Mutations in a minibinder against a bacterial rubrerythrin diiron-binding domain-containing protein

Target sequence: MDIFQFAMQMEVDGEKYYRNLAKKAPHKGIANILNMLADDEMKHYNVFRELKSKTPEMLATQVLANAKNVFQKMKDESPDIKFDISDIELYKKAQEVEKESQDFYLEKSKEIKQQPQREMFLRIAEEEERHYFLLDHLIDFLSKPYTWLENAEFFHLDEY

Starting binder, 65 residues: DDDDDDDGIRLDELRMMLRQMIRRKAVVGELSEEEEEEIFQRLKELAPDMPEEDLRRLFEEELRQ

Backbone model:
Amino acid sequence: MDIFQFAMQMEVDGEKYYRNLAKKAPHKGIANILNMLADDEMKHYNVFRELKSKTPEMLATQVLANAKNVFQKMKDESPDIKFDISDIELYKKAQEVEKESQDFYLEKSKEIKQQPQREMFLRIAEEEERHYFLLDHLIDFLSKPYTWLENAEFFHLDEY
Amino acid sequence: DDDDDDDGIRLDELRMMLRQMIRRKAVVGELSEEEEEEIFQRLKELAPDMPEEDLRRLFEEELRQ
């Protein structure tokens, strides 16, 4: 199994993971965020599938910008979202997987000799970092309902 | 020893890849027997020169995490 095939498998499994979390989400806004992450995983899958033979185009992820709007809407429309600690633990596990994926793609990029392929691994690694940051904010949003209701500014999301 | 044939996978890389396969399939709760077998077959493809008993031991170690 070559590195492109392994990366494709990781992204498929990641997409399925996020789709399953979205089905179990306690609120439609949270499900929307998780489906955005799943969509990015499928984007990466399609890139890796083609990257072995050509250099495909990849649109940069918009998950942080789109998530800002979703968080604001949830705050405005559903101020009393209830959550379970087990949901937070699942999102923390996803966050760890994103960090490991970022580290894996960074490490493998050093072994890739063709510059366009190496640059794509680096770009996907950067998108895994954005997924990590998004999950960090999701966990914070769910962990501190009184704090996020008082703090209307999602200022950490608007410049990613 | 200085040939271009570094076709073996390092143990630390193999552990990381195995952990990724496990974590991405363990969505809620434990892996099914079918999922475990699928991961093990992938592990054999990643390290075809490693004895199956060593791969099985490695897999069990990572499942405990």

The site was mostly helical. The target offered nonpolar side chains at Met1, Phe6, Met10 and Phe104, more at Tyr17, Leu21 and Leu90, and acidic groups at Asp13, Glu96 and Glu100. The binder met it with two helices and the loop between them. All structures and outcomes here were computed, not measured.

Step 1 combined p.Arg19Met and p.Lys25Arg in the first helix. Arg19 had grazed target Glu100, and Lys25 had formed a salt bridge with target Asp13. The predicted binding verdict was unfavorable, so the starting design remained the template, the best design so far. No reliable pose emerged to show which mutation was responsible.

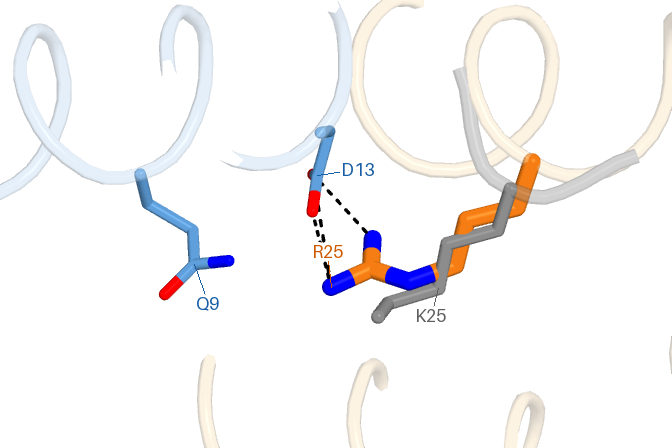
Binder p.Lys25Arg near target Gln9 and Asp13, with the old side chain gray, the new one orange and target residues blue. In every panel, a dashed line is a polar contact in that particular model; the description keeps to bonds found in a majority of the models.

Step 2 paired p.Arg19Met with p.Arg24Lys. Unlike the peripheral Arg19, Arg24 had lain against target Met10, Asp13 and Val97, paired with Glu41, and hydrogen-bonded to Ser101 and the Met10 backbone. Predicted affinity was flagged as down, and the pose was uncertain. Lysine keeps the charge but may not reproduce arginine's branched hydrogen bonding, although p.Arg19Met could also have contributed.

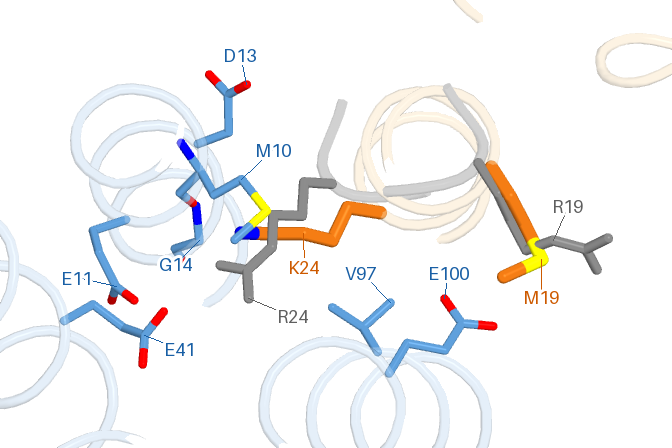
Binder p.Arg24Lys and p.Arg19Met overlaid on the template pose, near target Met10, Asp13, Glu41, Val97 and Glu100.

Step 3 made p.Met16Lys in the first helix and p.Glu45Leu in the second. The old residues had touched target Phe104 and Met1, respectively. The changes left predicted affinity about the same and were not kept. Lys16 traded the aromatic contact for a salt bridge with target Glu107, while Leu45 still touched target Met1 and added a backbone hydrogen bond to it. Gains and losses may have cancelled.

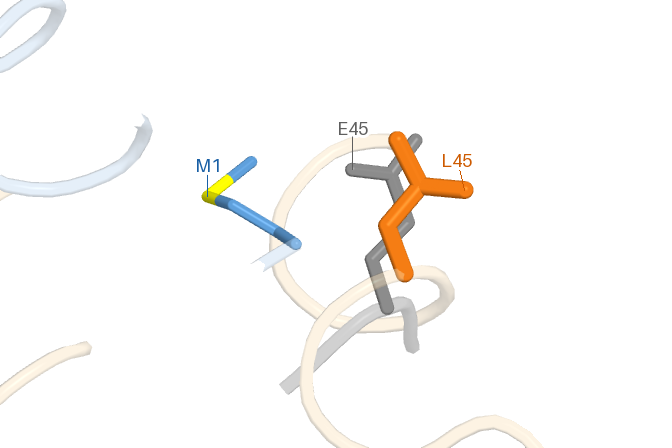
Binder p.Glu45Leu beside target Met1.

Step 4 introduced p.Val28Phe in the loop along with p.Glu45Gln. Val28 had touched target Lys24, and Glu45 target Met1. The variant was expected to grip more tightly than the template, and replaced it. Phe28 reached target Asn20, Leu21, Lys24 and Leu90, and Gln45 added a backbone hydrogen bond with target Met1. Wider coverage by the ring was a plausible reason, though neither mutation was tested alone.

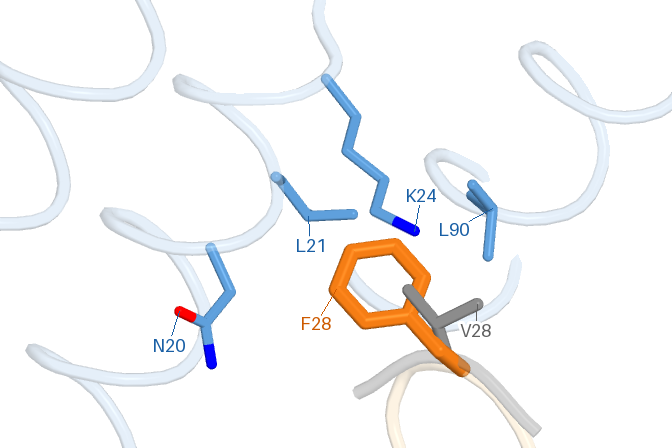
Binder p.Val28Phe among target Asn20, Leu21, Lys24 and Leu90.

Step 5 tried p.Arg42Glu in the second helix. Arg42 had rested against target Met1 and Gln9, hydrogen-bonding to the latter and forming a salt bridge with Asp13. The modelled verdict was strongly unfavorable, with no dependable pose. Reversing the charge probably turned attraction to target Asp13 into repulsion.

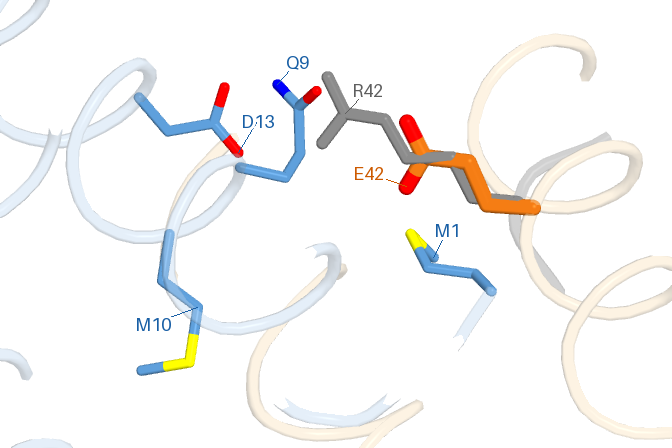
Binder p.Arg42Glu near target Met1, Gln9, Met10 and Asp13.

Step 6 made p.Met16Trp, where methionine had leaned on target Phe104. Computed affinity went down. The binder could not be placed with confidence, but the rigid indole may have been too bulky for a space that accommodated flexible methionine or lysine.

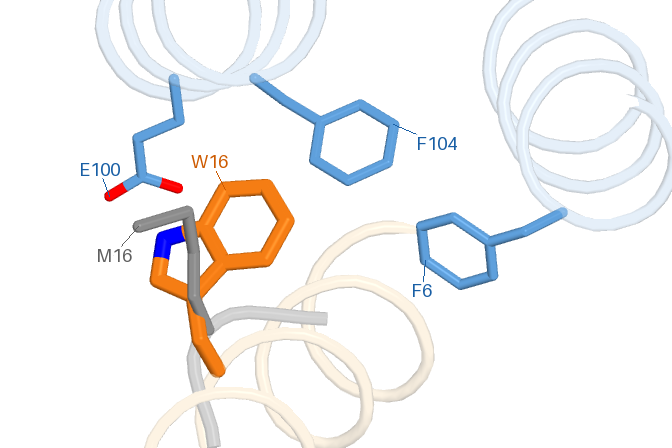
Binder p.Met16Trp near target Phe6, Glu100 and Phe104.

Step 7 tested p.Phe28Leu, replacing the ring that spanned target Asn20, Leu21, Lys24 and Leu90. The change hardly altered predicted affinity, and the template kept Phe28. Leu28 contacted target Tyr17, Asn20 and Leu21, and binder Arg24 also reached Tyr17. These contacts may have offset those lost at target Lys24 and Leu90.

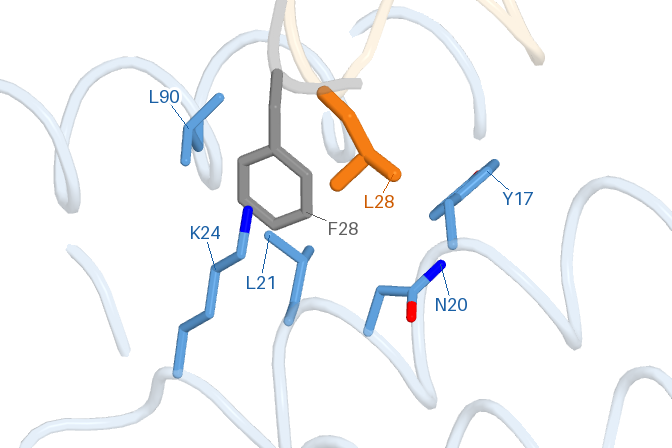
Binder p.Phe28Leu among target Tyr17, Asn20, Leu21, Lys24 and Leu90.

Step 8 combined p.Arg23Ile and p.Arg24Glu in the first helix. Arg23 had paired with target Glu96 and Glu100, and Arg24 had held its network around target Met10, Glu41 and Ser101. The expected grip was far looser than the template's, and the pose was unresolved. Removing two positive charges and adding a negative one probably suited this acidic surface poorly.

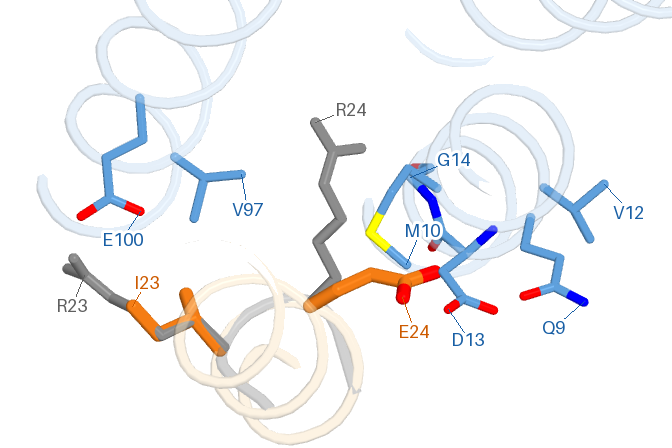
Binder p.Arg24Glu and p.Arg23Ile overlaid on the template pose, near target Met10, Asp13, Val97 and Glu100.

Step 9 placed p.Val27Pro in the loop, where valine had touched target Tyr17 and Leu21. The predicted binding verdict was favorable, and this became the template. Pro27 met target Tyr17, Lys93 and Val97. Elsewhere, binder Gln20 reached target Phe6, while binder Arg24 gained a salt bridge with target Glu11 but lost its packing against Asp13 and Val97. Proline restricts the backbone and may have steadied a useful loop shape.

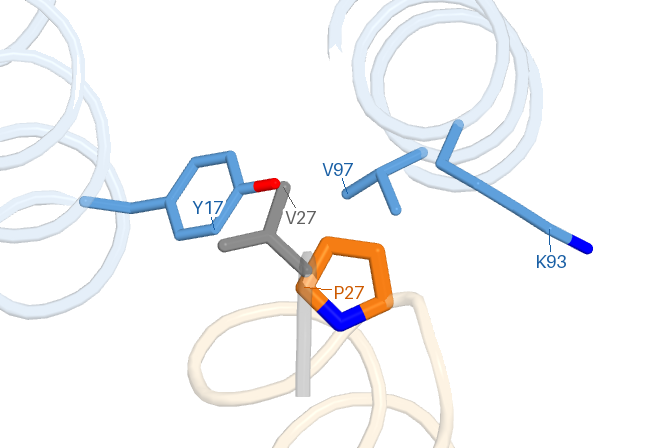
Binder p.Val27Pro near target Tyr17, Lys93 and Val97, with the old binder overlaid on the new pose.

Step 10 joined p.Lys25Phe with p.Glu38Gln in the second helix. Lys25 had paired with target Asp13, while Glu38 had held a like charge near that aspartate. Predicted affinity was flagged as sharply down, without a trustworthy pose. Any relief of repulsion may have been outweighed by setting a bulky ring against the carboxylate, but the two effects were not separated.

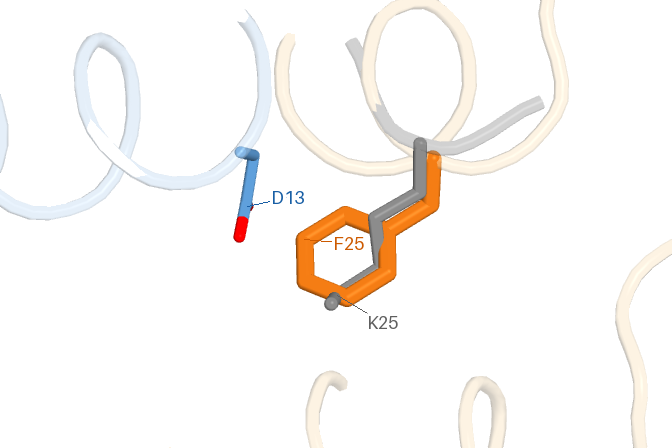
Binder p.Lys25Phe overlaid on the template pose, beside target Asp13.

Step 11 made p.Met16Lys and p.Leu46Met. Met16 had contacted target Phe104 and Lys108, and Leu46, in the second helix, target Met1 and Phe6. Together they greatly decreased predicted affinity and left the placement uncertain. Lys16 had been tolerated in step 3, which cast suspicion on losing the branched leucine, though both the template and the accompanying mutation had differed then.

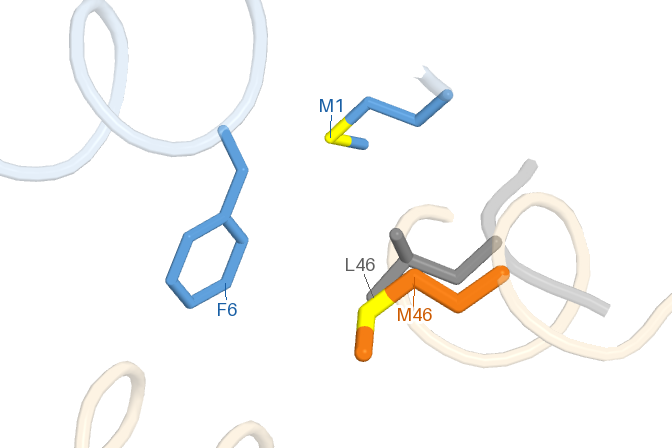
Binder p.Leu46Met beside target Met1 and Phe6.

Step 12 combined p.Met17His and p.Arg24Leu in the first helix. Met17 had lain against target Phe6 and Phe104. Arg24 had paired with target Glu11 and Glu41 and hydrogen-bonded to Ser101, Tyr105 and the Met10 backbone. The variant was expected to hold far more loosely than the template, and no convincing pose was found. Histidine may have been too polar for the aromatic patch, and leucine could supply none of arginine's polar side-chain bonds.

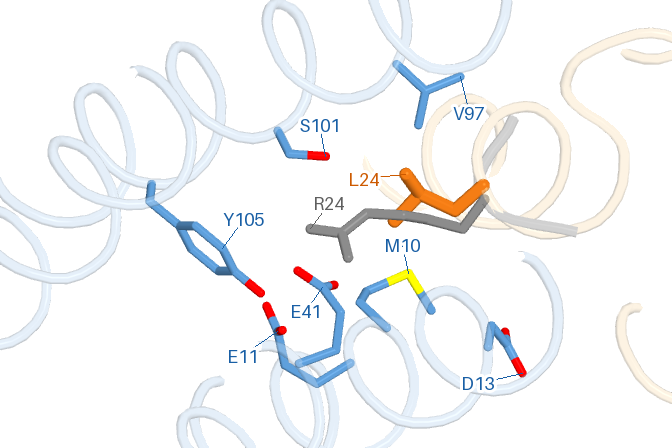
Binder p.Arg24Leu overlaid on the template pose, near target Met10, Glu11, Glu41, Ser101 and Tyr105.

Step 13 tried p.Glu13Asp and p.Arg19Lys in the first helix. Glu13 had paired with target Lys108 close to Glu111, and Arg19 had no lasting contact. The computed verdict was neutral, and the template stayed. The pose shifted: binder Asp13 kept the salt bridge and touched target Phe6 and Phe104, and binder Gly8 and Ile9 joined the interface. Binder Met17 and Gln20 lost contacts with the target's aromatic patch, perhaps balancing those gains.

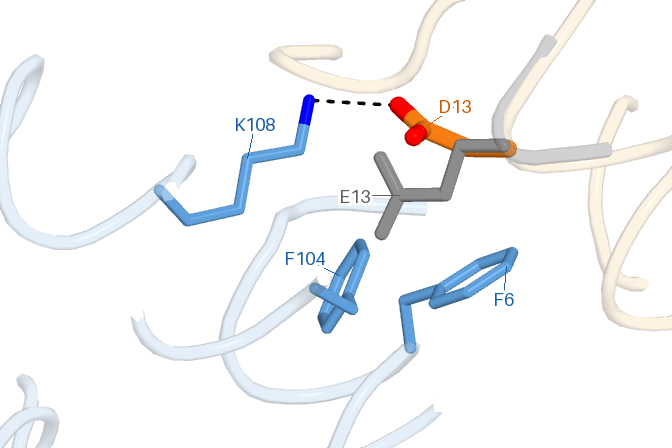
Binder p.Glu13Asp near target Phe6, Phe104 and Lys108, with the old binder overlaid on the new pose.

Step 14 introduced p.Gln20Met and p.Lys25Met in the first helix. Gln20 had touched target Phe6 and Phe104, and Lys25 had paired with target Asp13. Predicted affinity went sharply up, and the variant became the template. Met20 lay against target Phe6, Met10, Glu100 and Phe104, while Met25 still touched Asp13 without a salt bridge. Binder Arg24 regained its packing against target Asp13 and Val97. Better filling of the nonpolar patch by Met20 was a likely reason, but the credit belonged to the pair.

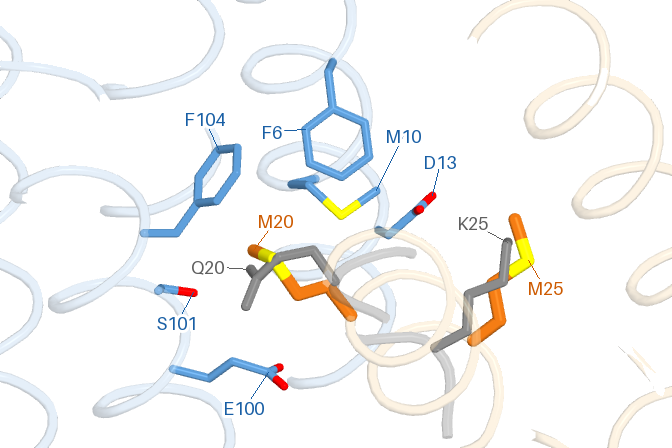
Binder p.Gln20Met and p.Lys25Met near target Phe6, Met10, Asp13, Glu100, Ser101 and Phe104.

Step 15 paired p.Arg23Ile with p.Phe28Lys. Arg23 had touched target Val97 and formed a salt bridge with Glu100, and Phe28 had covered target Asn20, Leu21, Lys24 and Leu90. The changes lowered modelled affinity by a wide margin. Ile23 contacted target Lys93 and Val97, while Lys28 touched target Leu90 and paired with Asp87. The new salt bridge apparently could not repay the loss of the old one and of the ring's packing.

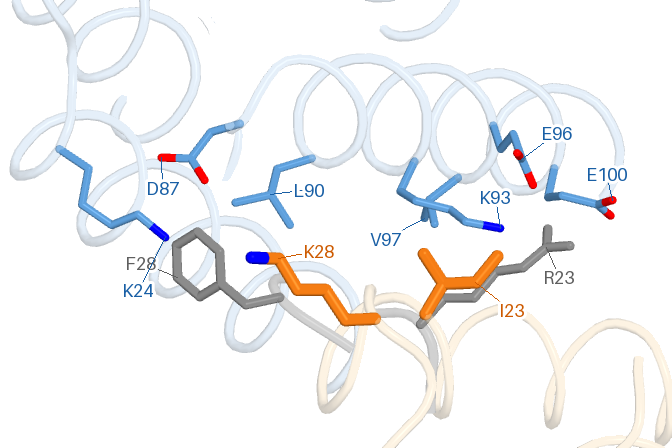
Binder p.Arg23Ile and p.Phe28Lys near target Lys24, Asp87, Leu90, Lys93, Val97 and Glu100.

Step 16 made p.Arg19Ile and p.Phe28Trp. Arg19 had only brushed target Glu100, whereas Phe28 had occupied the patch around target Leu21 and Leu90. The predicted grip was much weaker than the template's. Ile19 found no stable partner, Trp28 retained only target Leu90, and binder Pro27 lost target Leu21. The larger ring may have unseated the loop, although a cost from removing the charge of Arg19 could not be excluded.

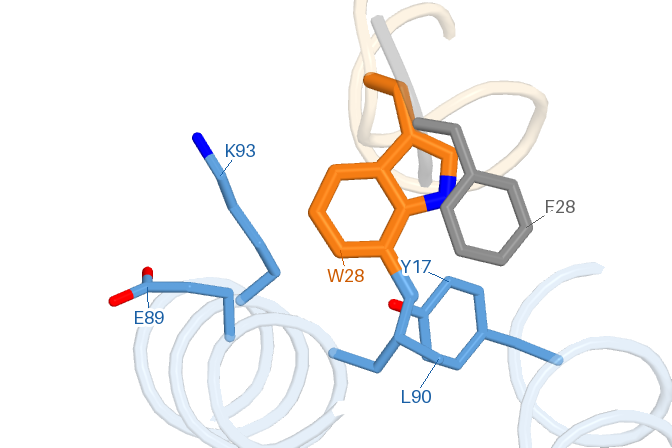
Binder p.Phe28Trp near target Tyr17, Glu89, Leu90 and Lys93, with the old binder overlaid on the new pose.

Step 17 combined p.Pro27Tyr and p.Arg42Gln. Pro27 had rested on target Tyr17 and Leu21, and Arg42 had touched target Met1 and Gln9 and paired with Asp13. The predicted verdict was strongly unfavorable. Tyr27 met target Tyr17 and Asn20, Gln42 kept only target Met1, and binder Phe28 lost target Leu21. Both the missing salt bridge and a less constrained loop could have contributed.

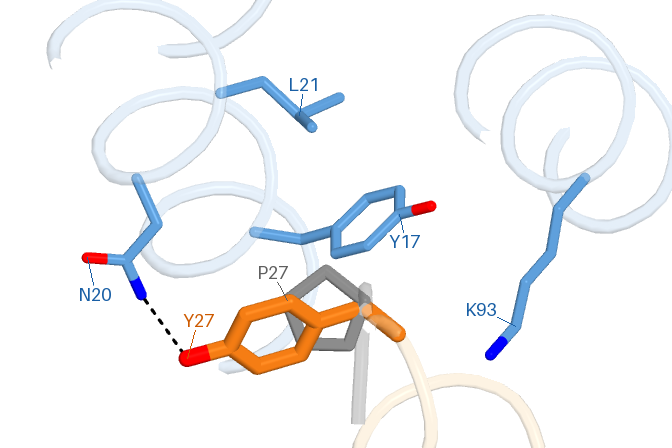
Binder p.Pro27Tyr near target Tyr17, Asn20, Leu21 and Lys93.

The best design overall was the template from step 14, carrying p.Gln20Met, p.Lys25Met, p.Val27Pro, p.Val28Phe and p.Glu45Gln. It was predicted to bind far better than the starting design, with a confidently modelled interface.

Final binder: DDDDDDDGIRLDELRMMLRMMIRRMAPFGELSEEEEEEIFQRLKQLAPDMPEEDLRRLFEEELRQ

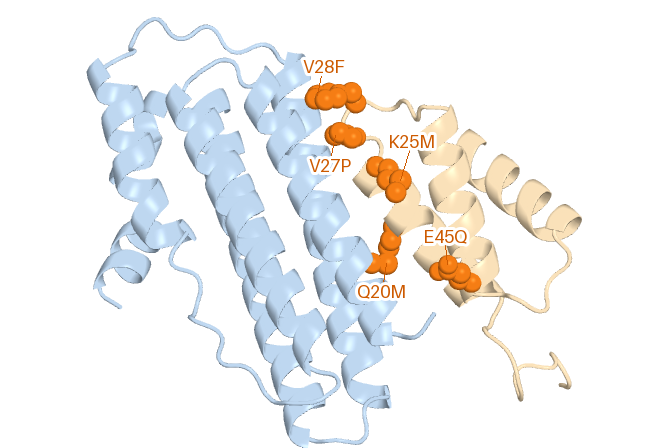
The whole final complex, with the target pale blue, the binder pale orange and side chains that differ from the start shown as orange spheres.

The predictions favored nonpolar side chains of moderate size over the target's Met1, Phe6, Met10 and Phe104, supplied by binder Met16, Met17, Met20, Met21 and Leu46. Beside that patch, they favored arginines at binder positions 23, 24 and 42, which in the final model paired with target Glu100 or Asp13. Only Arg42 was probed alone. The salt bridge from binder position 25 was dispensable, at least when Met25 accompanied Met20. In the loop, they favored Pro27 against target Tyr17, and phenylalanine or leucine at position 28 against target Leu21.

The predictions argued against an acid at binder position 42 and tryptophan at 16. Less certainly, because the mutations came in pairs, they argued against replacing Met17, Arg23, Arg24, Pro27 or Leu46, removing the charge at 19, and placing phenylalanine or arginine at 25 or lysine or tryptophan at 28.